Biochemist: The target is an XRE family transcriptional regulator from Lachnospiraceae.

Target sequence: MKKNPVALQTQDFALQLAKLREAREISACAMSYDLGHNRSYINGIELQKYLPSFTEFIEICNYLNATPNDLFLSASDSASLQVISPSKLLTVLLPLCDELTPRQVSYLYYLLRDFLP

Starting minibinder: MSIETLNLILLLLALIVAQFSDEQIMSFEDGEEVDSETEERGKQAYELLKEVAKETGIPTRQYINVAREILQ

The predicted pose of the binder on its target:
Amino acid sequence: MKKNPVALQTQDFALQLAKLREAREISACAMSYDLGHNRSYINGIELQKYLPSFTEFIEICNYLNATPNDLFLSASDSASLQVISPSKLLTVLLPLCDELTPRQVSYLYYLLRDFLP
Amino acid sequence: MSIETLNLILLLLALIVAQFSDEQIMSFEDGEEVDSETEERGKQAYELLKEVAKETGIPTRQYINVAREILQ
């Protein structure tokens, strides 16, 4: 039984680009320079500020040694982080307090302290 | 630790990183030196996010994007 309802979306491209690039441990800046663009080129695509031209898309695929399908097809789990509202995030975070050790909480507090009101 | 709990911890780290500009985040990614204690903590948060996110298979970029949407 086949189960592949494919709907191509531009946000899937940005996500898959980031996924493939990070798996290869290449920074967005380094990839931009390797493709002959300014340092912000890949970052802008991944933030969905713009899309590459078709020629640039082909160059990206070749750089990553990926097929066009790799850049648009995502695992079913990728959508699970798509959007979390602040109120929903808080309701999910409350049980987390019971699962963290005091040391883990202290480390998170240390990292967060400059950003707390 | 469940994968769900790990994702929440990663999102908390991403909330720290999302406070920084695109240029600062790119500098963290490239490992560049930073000039302030606040930026150093941001860089540490980024590095921890990158290391631990390998276990979820979800790119660091996605955690940061979701965190930015939360902060809007």
């Amino acid at each position: 039984m086949k189960k592949n309802p494919v709907a191509l979306q531009t946000q899937d491209f940005a996500l898959q680009l980031a996924k493939l690039r990070e798996a290869r441990e290449i920074s967005a800046c380094a990839m931009s320079y390797d493709l002959g663009h300014n340092r912000s080129y890949i970052n802008g695509i991944e933030l969905q500020k713009y899309l590459p031209s078709f020629t640039e898309f082909i160059e990206i695929c070749n750089y990553l040694n990926a097929t066009p399908n790799d850049l648009f097809l995502s695992a079913s789990d990728s959508a699970s982080l798509q959007v979390i509202s602040p109120s929903k995030l808080l309701t999910v975070l409350l049980p987390l307090c019971d699962e963290l050790t005091p040391r883990q909480v202290s480390y998170l507090y240390y990292l967060l302290r400059d950003f707390l009101p | 630790m469940s994968i769900e709990t790990l994702n929440l911890i990663l999102l908390l780290l991403a909330l720290i990183v999302a406070q920084f500009s695109d240029e600062q985040i790119m500098s963290f990614e490239d490992g560049e030196e930073v000039d302030s204690e606040t930026e150093e903590r941001g860089k540490q948060a980024y590095e921890l996010l990158k290391e631990v996110a390998k276990e979820t298979g979800i790119p660091t970029r996605q955690y940061i994007n979701v965190a930015r949407e939360i902060l809007q």

Structural biologist: The structures and the effect of every change are computed predictions, not measurements.

Biochemist: Is binding enhanced by the binder change D30E?

Structural biologist: No, predicted binding is essentially unaltered. Glutamate keeps the hydrogen bond to target S27 and the contact with C29, but loses the salt bridge to R39. The starting design remains the parent sequence, the best so far on which each trial builds.

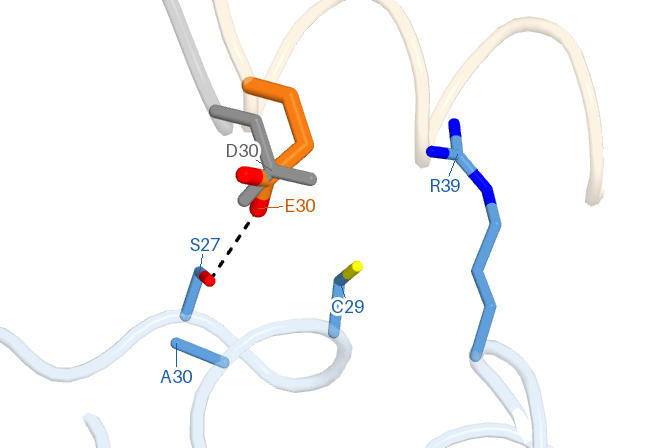
D30E beside target S27, C29, A30 and R39, with the old side chain gray, the new orange and target residues blue. Only one of the repeated predictions is pictured each time, with dashes for its possible hydrogen bonds; a bond that most other predictions lack is treated as absent in the text.

Biochemist: Is I16V+R61M bad news for binding?

Structural biologist: Yes, predicted binding suffers. Binder I16 meets target L111, L112 and F115, while binder R61 hydrogen-bonds to target N43 and pairs with E46. Valine is shorter and methionine uncharged, so either could matter, but the variant cannot be placed reliably.

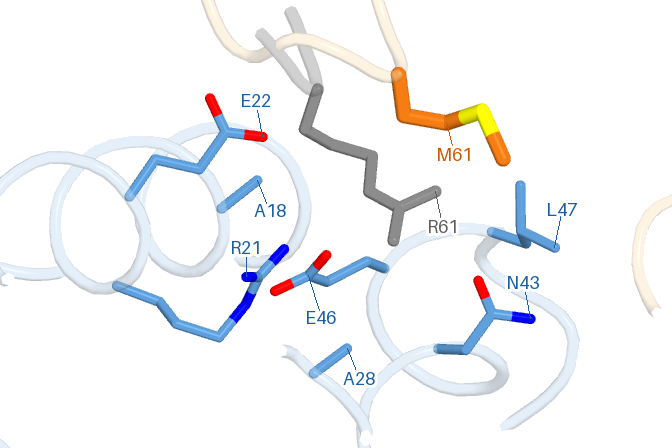
R61M with target A18, R21, E22, N43 and E46.

Biochemist: Up, down or flat: how does Q62K affect binding?

Structural biologist: Flat, as modelled. Both side chains lie against target L15 and L81, suggesting that the added charge offers little there.

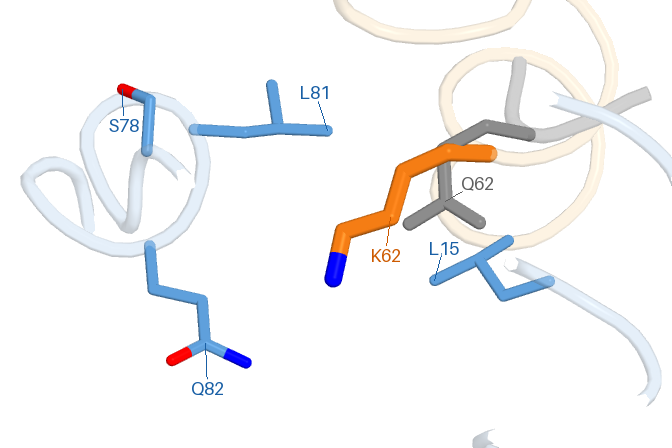
Q62K with target L15, S78, L81 and Q82.

Biochemist: Tell me plainly whether I16Y helps or harms.

Structural biologist: Neither, really, in the prediction. Tyrosine keeps target L111 but gives up L112 and F115, so those particular isoleucine contacts seem dispensable.

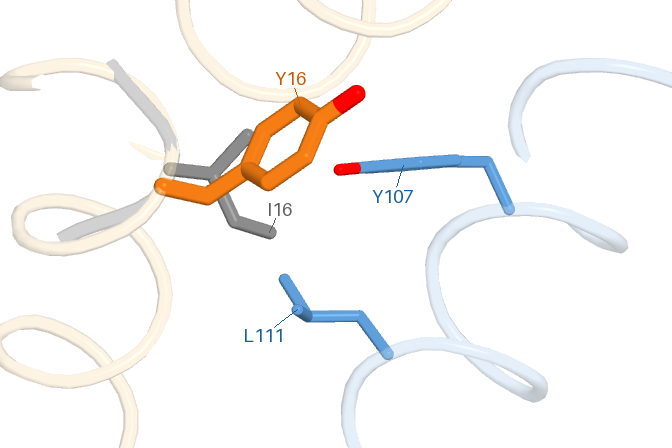
I16Y near target Y107 and L111, with the old binder laid onto the new pose.

Biochemist: How does T60V+R68Q affect the thermodynamic favourability of binding?

Structural biologist: It is predicted to go up, and both changes enter the parent sequence. Valine keeps the backbone hydrogen bond to target E22 and replaces threonine's side-chain hydrogen bond with packing. Binder position 68 only grazes target L47 before and after. Neither change can be credited alone.

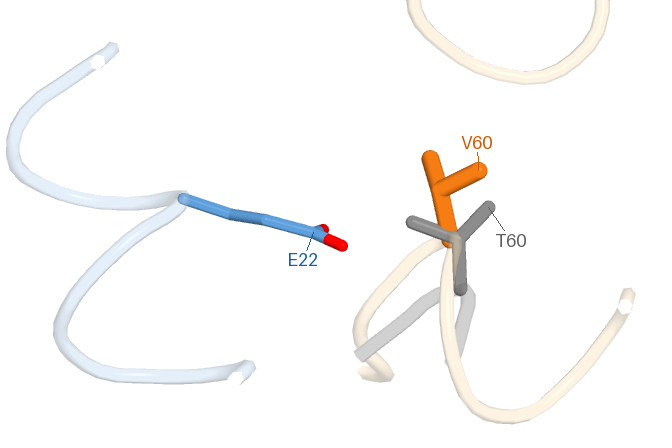
T60V beside target E22.

Biochemist: Is binding enhanced by L49I+Q62G+N65Y?

Structural biologist: Yes, predicted binding is enhanced, and all three are carried forward. Tyrosine trades asparagine's hydrogen bond to the target E46 backbone for contact with L47 and Q48, which suits its broad ring. Glycine nearly loses touch with target L15, and binder position 49 has no persistent contact either way. The binder repositions, and this trial cannot separate the contributions.

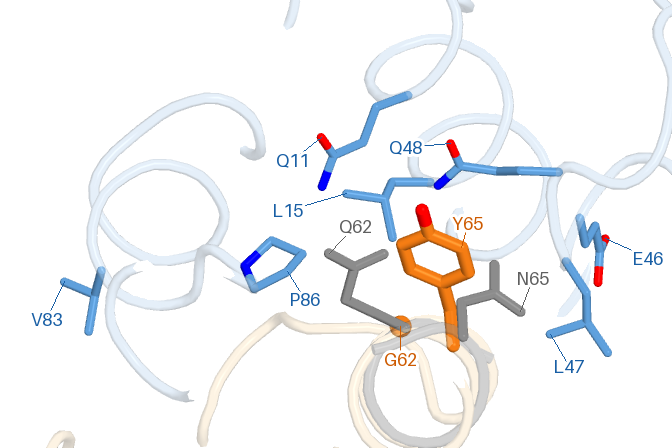
N65Y and Q62G with target L15, E46, L47 and Q48.

Biochemist: Is N7L bad news?

Structural biologist: Yes, predicted binding suffers badly. Asparagine rests against target I84, whereas leucine only brushes target L81 in a shifted pose. Extra hydrophobicity apparently cannot replace the original fit.

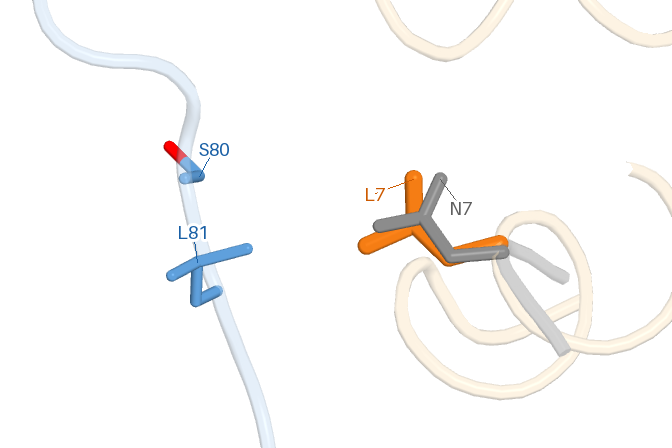
N7L near target S80 and L81, with the old binder laid onto the new pose.

Biochemist: Up, down or flat for L11A+E23D+D30E?

Structural biologist: Sharply down, as computed. Alanine scarcely reaches target L89, which leucine covers, and the shorter aspartate loses the salt bridge to target R39. Binder E30 still bonds to target S27 as the pose shifts. Since D30E alone is neutral in the starting design, the shortened side chains are likelier causes.

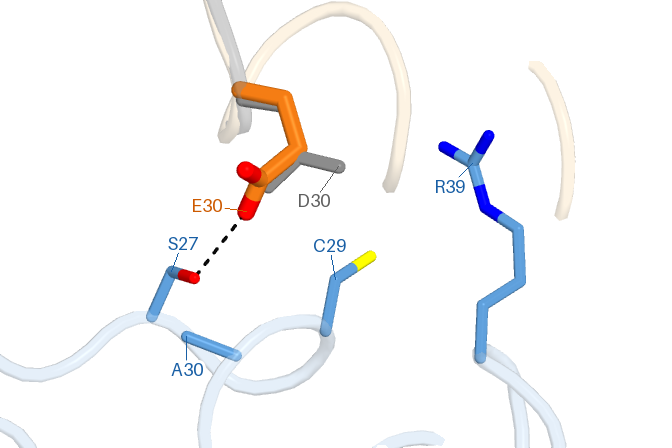
D30E near target S27, C29, A30 and R39, with the old binder laid onto the new pose.

Biochemist: Does E29S help or harm?

Structural biologist: It greatly harms predicted binding. Glutamate pairs with target R21, touches S27 and hydrogen-bonds to the A28 backbone. Serine bonds to target N43 instead, and the binder moves, losing other hydrogen bonds. Glutamate's reach and charge probably anchor this region.

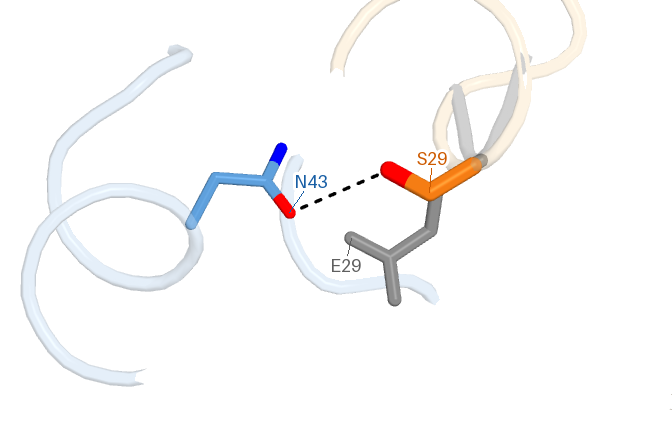
E29S near target N43, with the old binder laid onto the new pose.

Biochemist: What does V66H do to the favourability of binding?

Structural biologist: It goes down in the prediction. Valine sits against target P86. In a shifted pose, histidine meets target L81, Q82 and V83, hydrogen-bonding to the backbone of the latter two. These richer contacts don't explain the decline.

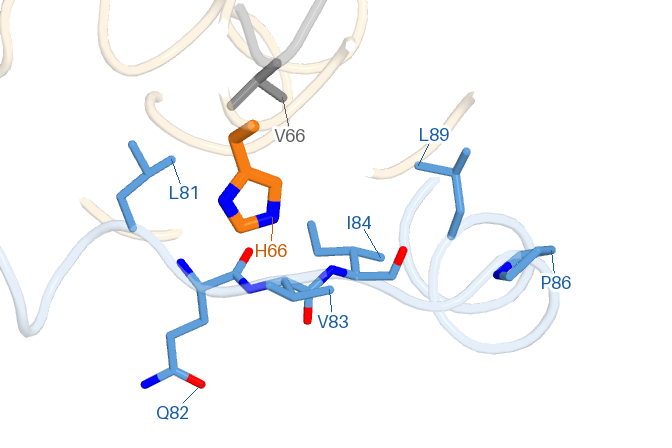
V66H with target L81, Q82, V83 and P86.

Biochemist: Is binding enhanced by E23D+I58T+E69N?

Structural biologist: No, predicted binding is diminished. Aspartate again loses the bridge to target R39. Threonine gives up isoleucine's packing against target S80 and I84, and binder position 69 loses a glancing contact with target P86. The pose shifts, and the first two losses look more consequential, though neither is isolated.

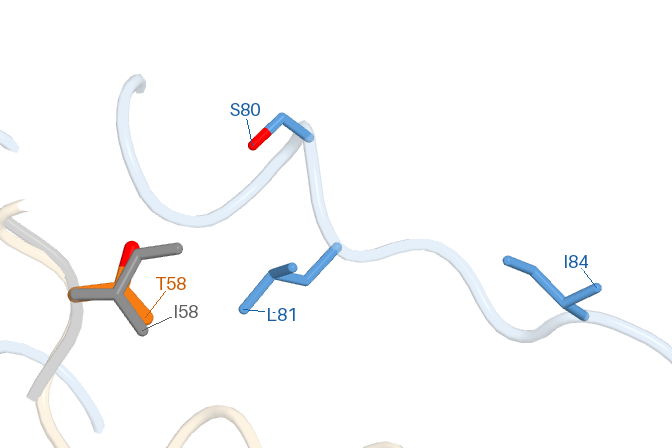
I58T with target S80, L81 and I84.

Biochemist: Is Y46F bad news for binding?

Structural biologist: No, good news: predicted binding rises, and F46 joins the parent sequence. Neither ring makes lasting target contact, so removing the hydroxyl presumably acts indirectly. The binder shifts: its I70 gains target P86, and its R61 packs against target L47 instead of A18 and N43.

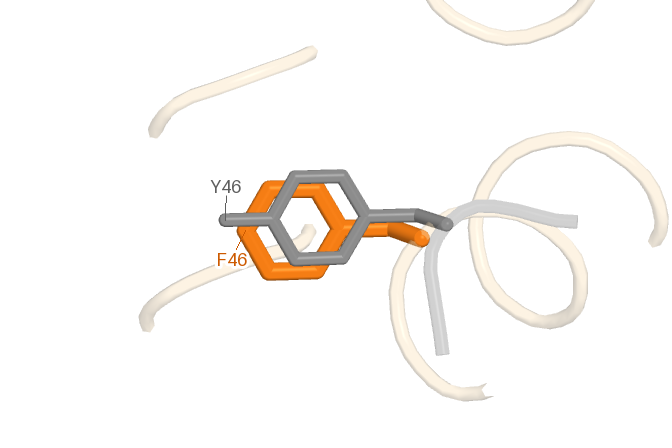
Y46F, with no target residue close enough to draw.

Biochemist: Up, down or flat for L8M+I70T+L71F?

Structural biologist: Far down, as modelled. Binder position 8 swaps target L93 for V92 while keeping L96. Threonine meets target I84 instead of P86 and L89, and binder position 71 stays off the interface. Disrupted hydrophobic packing is a plausible cause, but no single change is convicted.

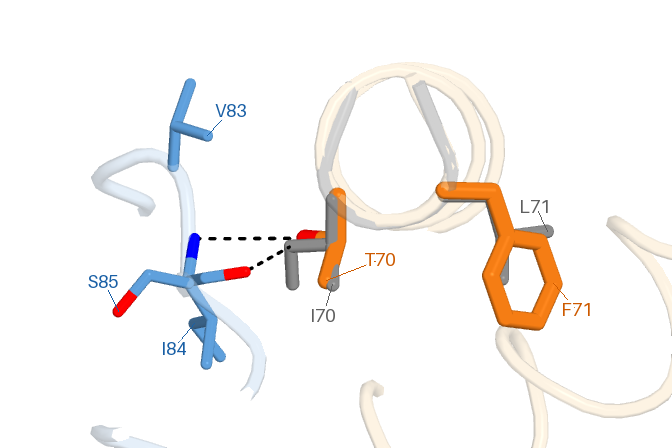
I70T and L71F with target V83, I84 and S85, with the old binder laid onto the new pose.

Biochemist: Plainly, does D22T+E69F+L71F help or harm?

Structural biologist: It severely harms predicted binding, and no dependable arrangement emerges. In the parent sequence, D22 hydrogen-bonds to target N43 and pairs with K49, while binder E69 and L71 make little or no contact. Threonine cannot keep that salt bridge, though the added rings might also be responsible.

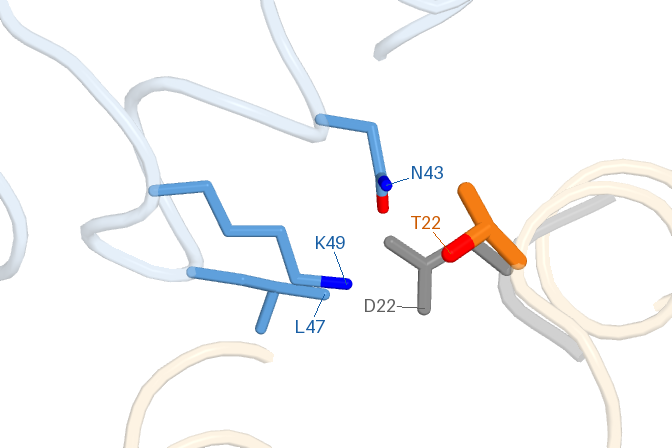
D22T near target N43, L47 and K49, with the variant laid onto the earlier design's pose.

Biochemist: How does Q19M+E23Y+Q68L affect the favourability of binding?

Structural biologist: It is predicted to fall steeply. Methionine loses glutamine's contact with target F115, and tyrosine touches target R39 without a charge to pair with it. Leucine gains target L47, but binder R61 and I64 lose it as the pose shifts. Every trial replacing binder E23 fares worse, though always with other changes.

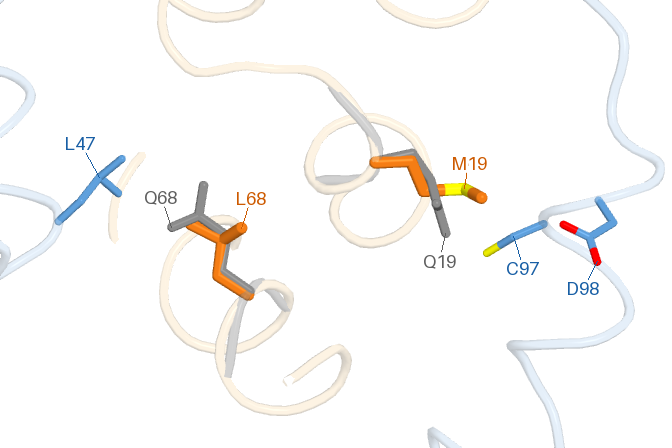
Q19M and Q68L with target L47, C97 and D98, with the old binder laid onto the new pose.

Biochemist: Is binding enhanced by the reversal G62Q?

Structural biologist: No, predicted binding is greatly diminished. Glutamine regains target L15 and L81, yet binder L8, D22 and R61 lose links to target L96, N43 and L47, respectively. This isolates glycine's value in the parent sequence: having no side chain may let the surrounding interface settle better.

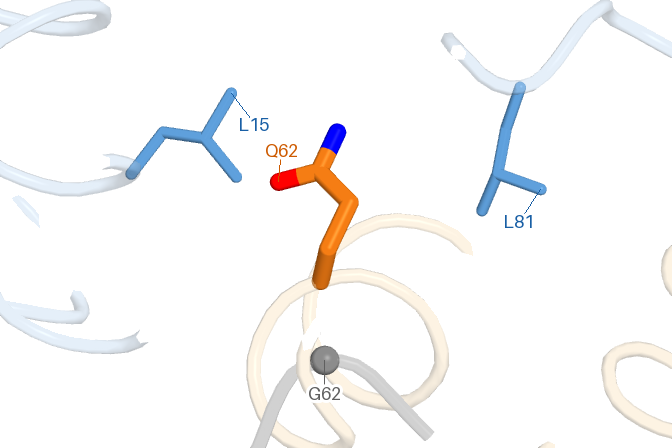
G62Q with target L15 and L81.

Biochemist: Is V60R bad news?

Structural biologist: Yes, predicted binding suffers. Arginine keeps valine's contacts with target E22 and adds a salt bridge to it, but also approaches the positive target R21. Repulsion, together with binder D22 and I64 losing contacts, may outweigh the new pairing.

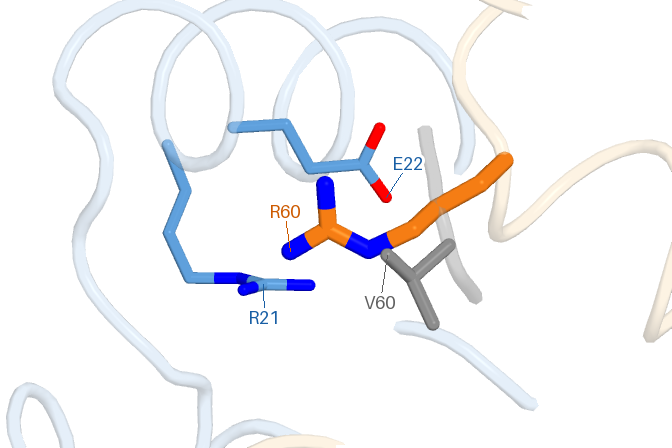
V60R with target R21 and E22.

Biochemist: Which design comes out best overall?

Structural biologist: The one carrying Y46F+L49I+T60V+Q62G+N65Y+R68Q, with far better predicted binding than the start and a confidently modelled interface.

Its sequence: MSIETLNLILLLLALIVAQFSDEQIMSFEDGEEVDSETEERGKQAFELIKEVAKETGIPVRGYIYVAQEILQ

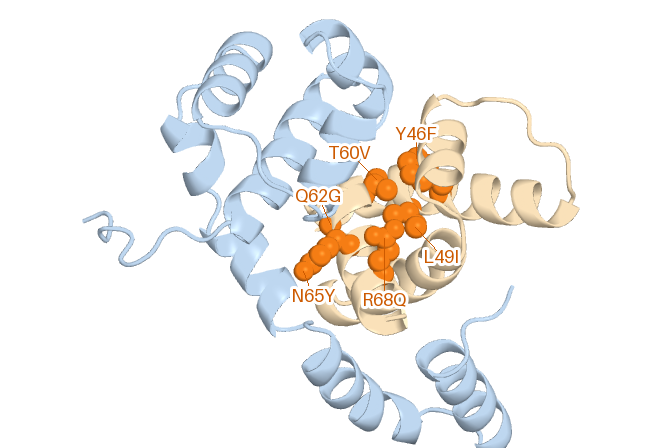
The final complex, with the target pale blue, the binder pale orange and side chains that differ from the start as orange spheres.

Biochemist: What does this target want from a binder?

Structural biologist: The predictions favor acidic side chains on the binder's second helix: most clearly E29 facing target R21, and probably D22 and E23 facing target K49 and R39. They also appear to favor hydrophobic binder L8, L11 and I70 against target P86, L89, L93 and L96, although binder position 7 does better with asparagine than leucine.

On the fourth helix, they favor glycine at 62 and valine at 60 and 66, alongside binder R61 and Y65 meeting target L47. Away from the interface, phenylalanine beats tyrosine at binder position 46. They argue against shortening or neutralizing those acidic anchors, placing arginine at binder position 60 near target R21, or enlarging binder positions 62 and 66 merely to add contacts.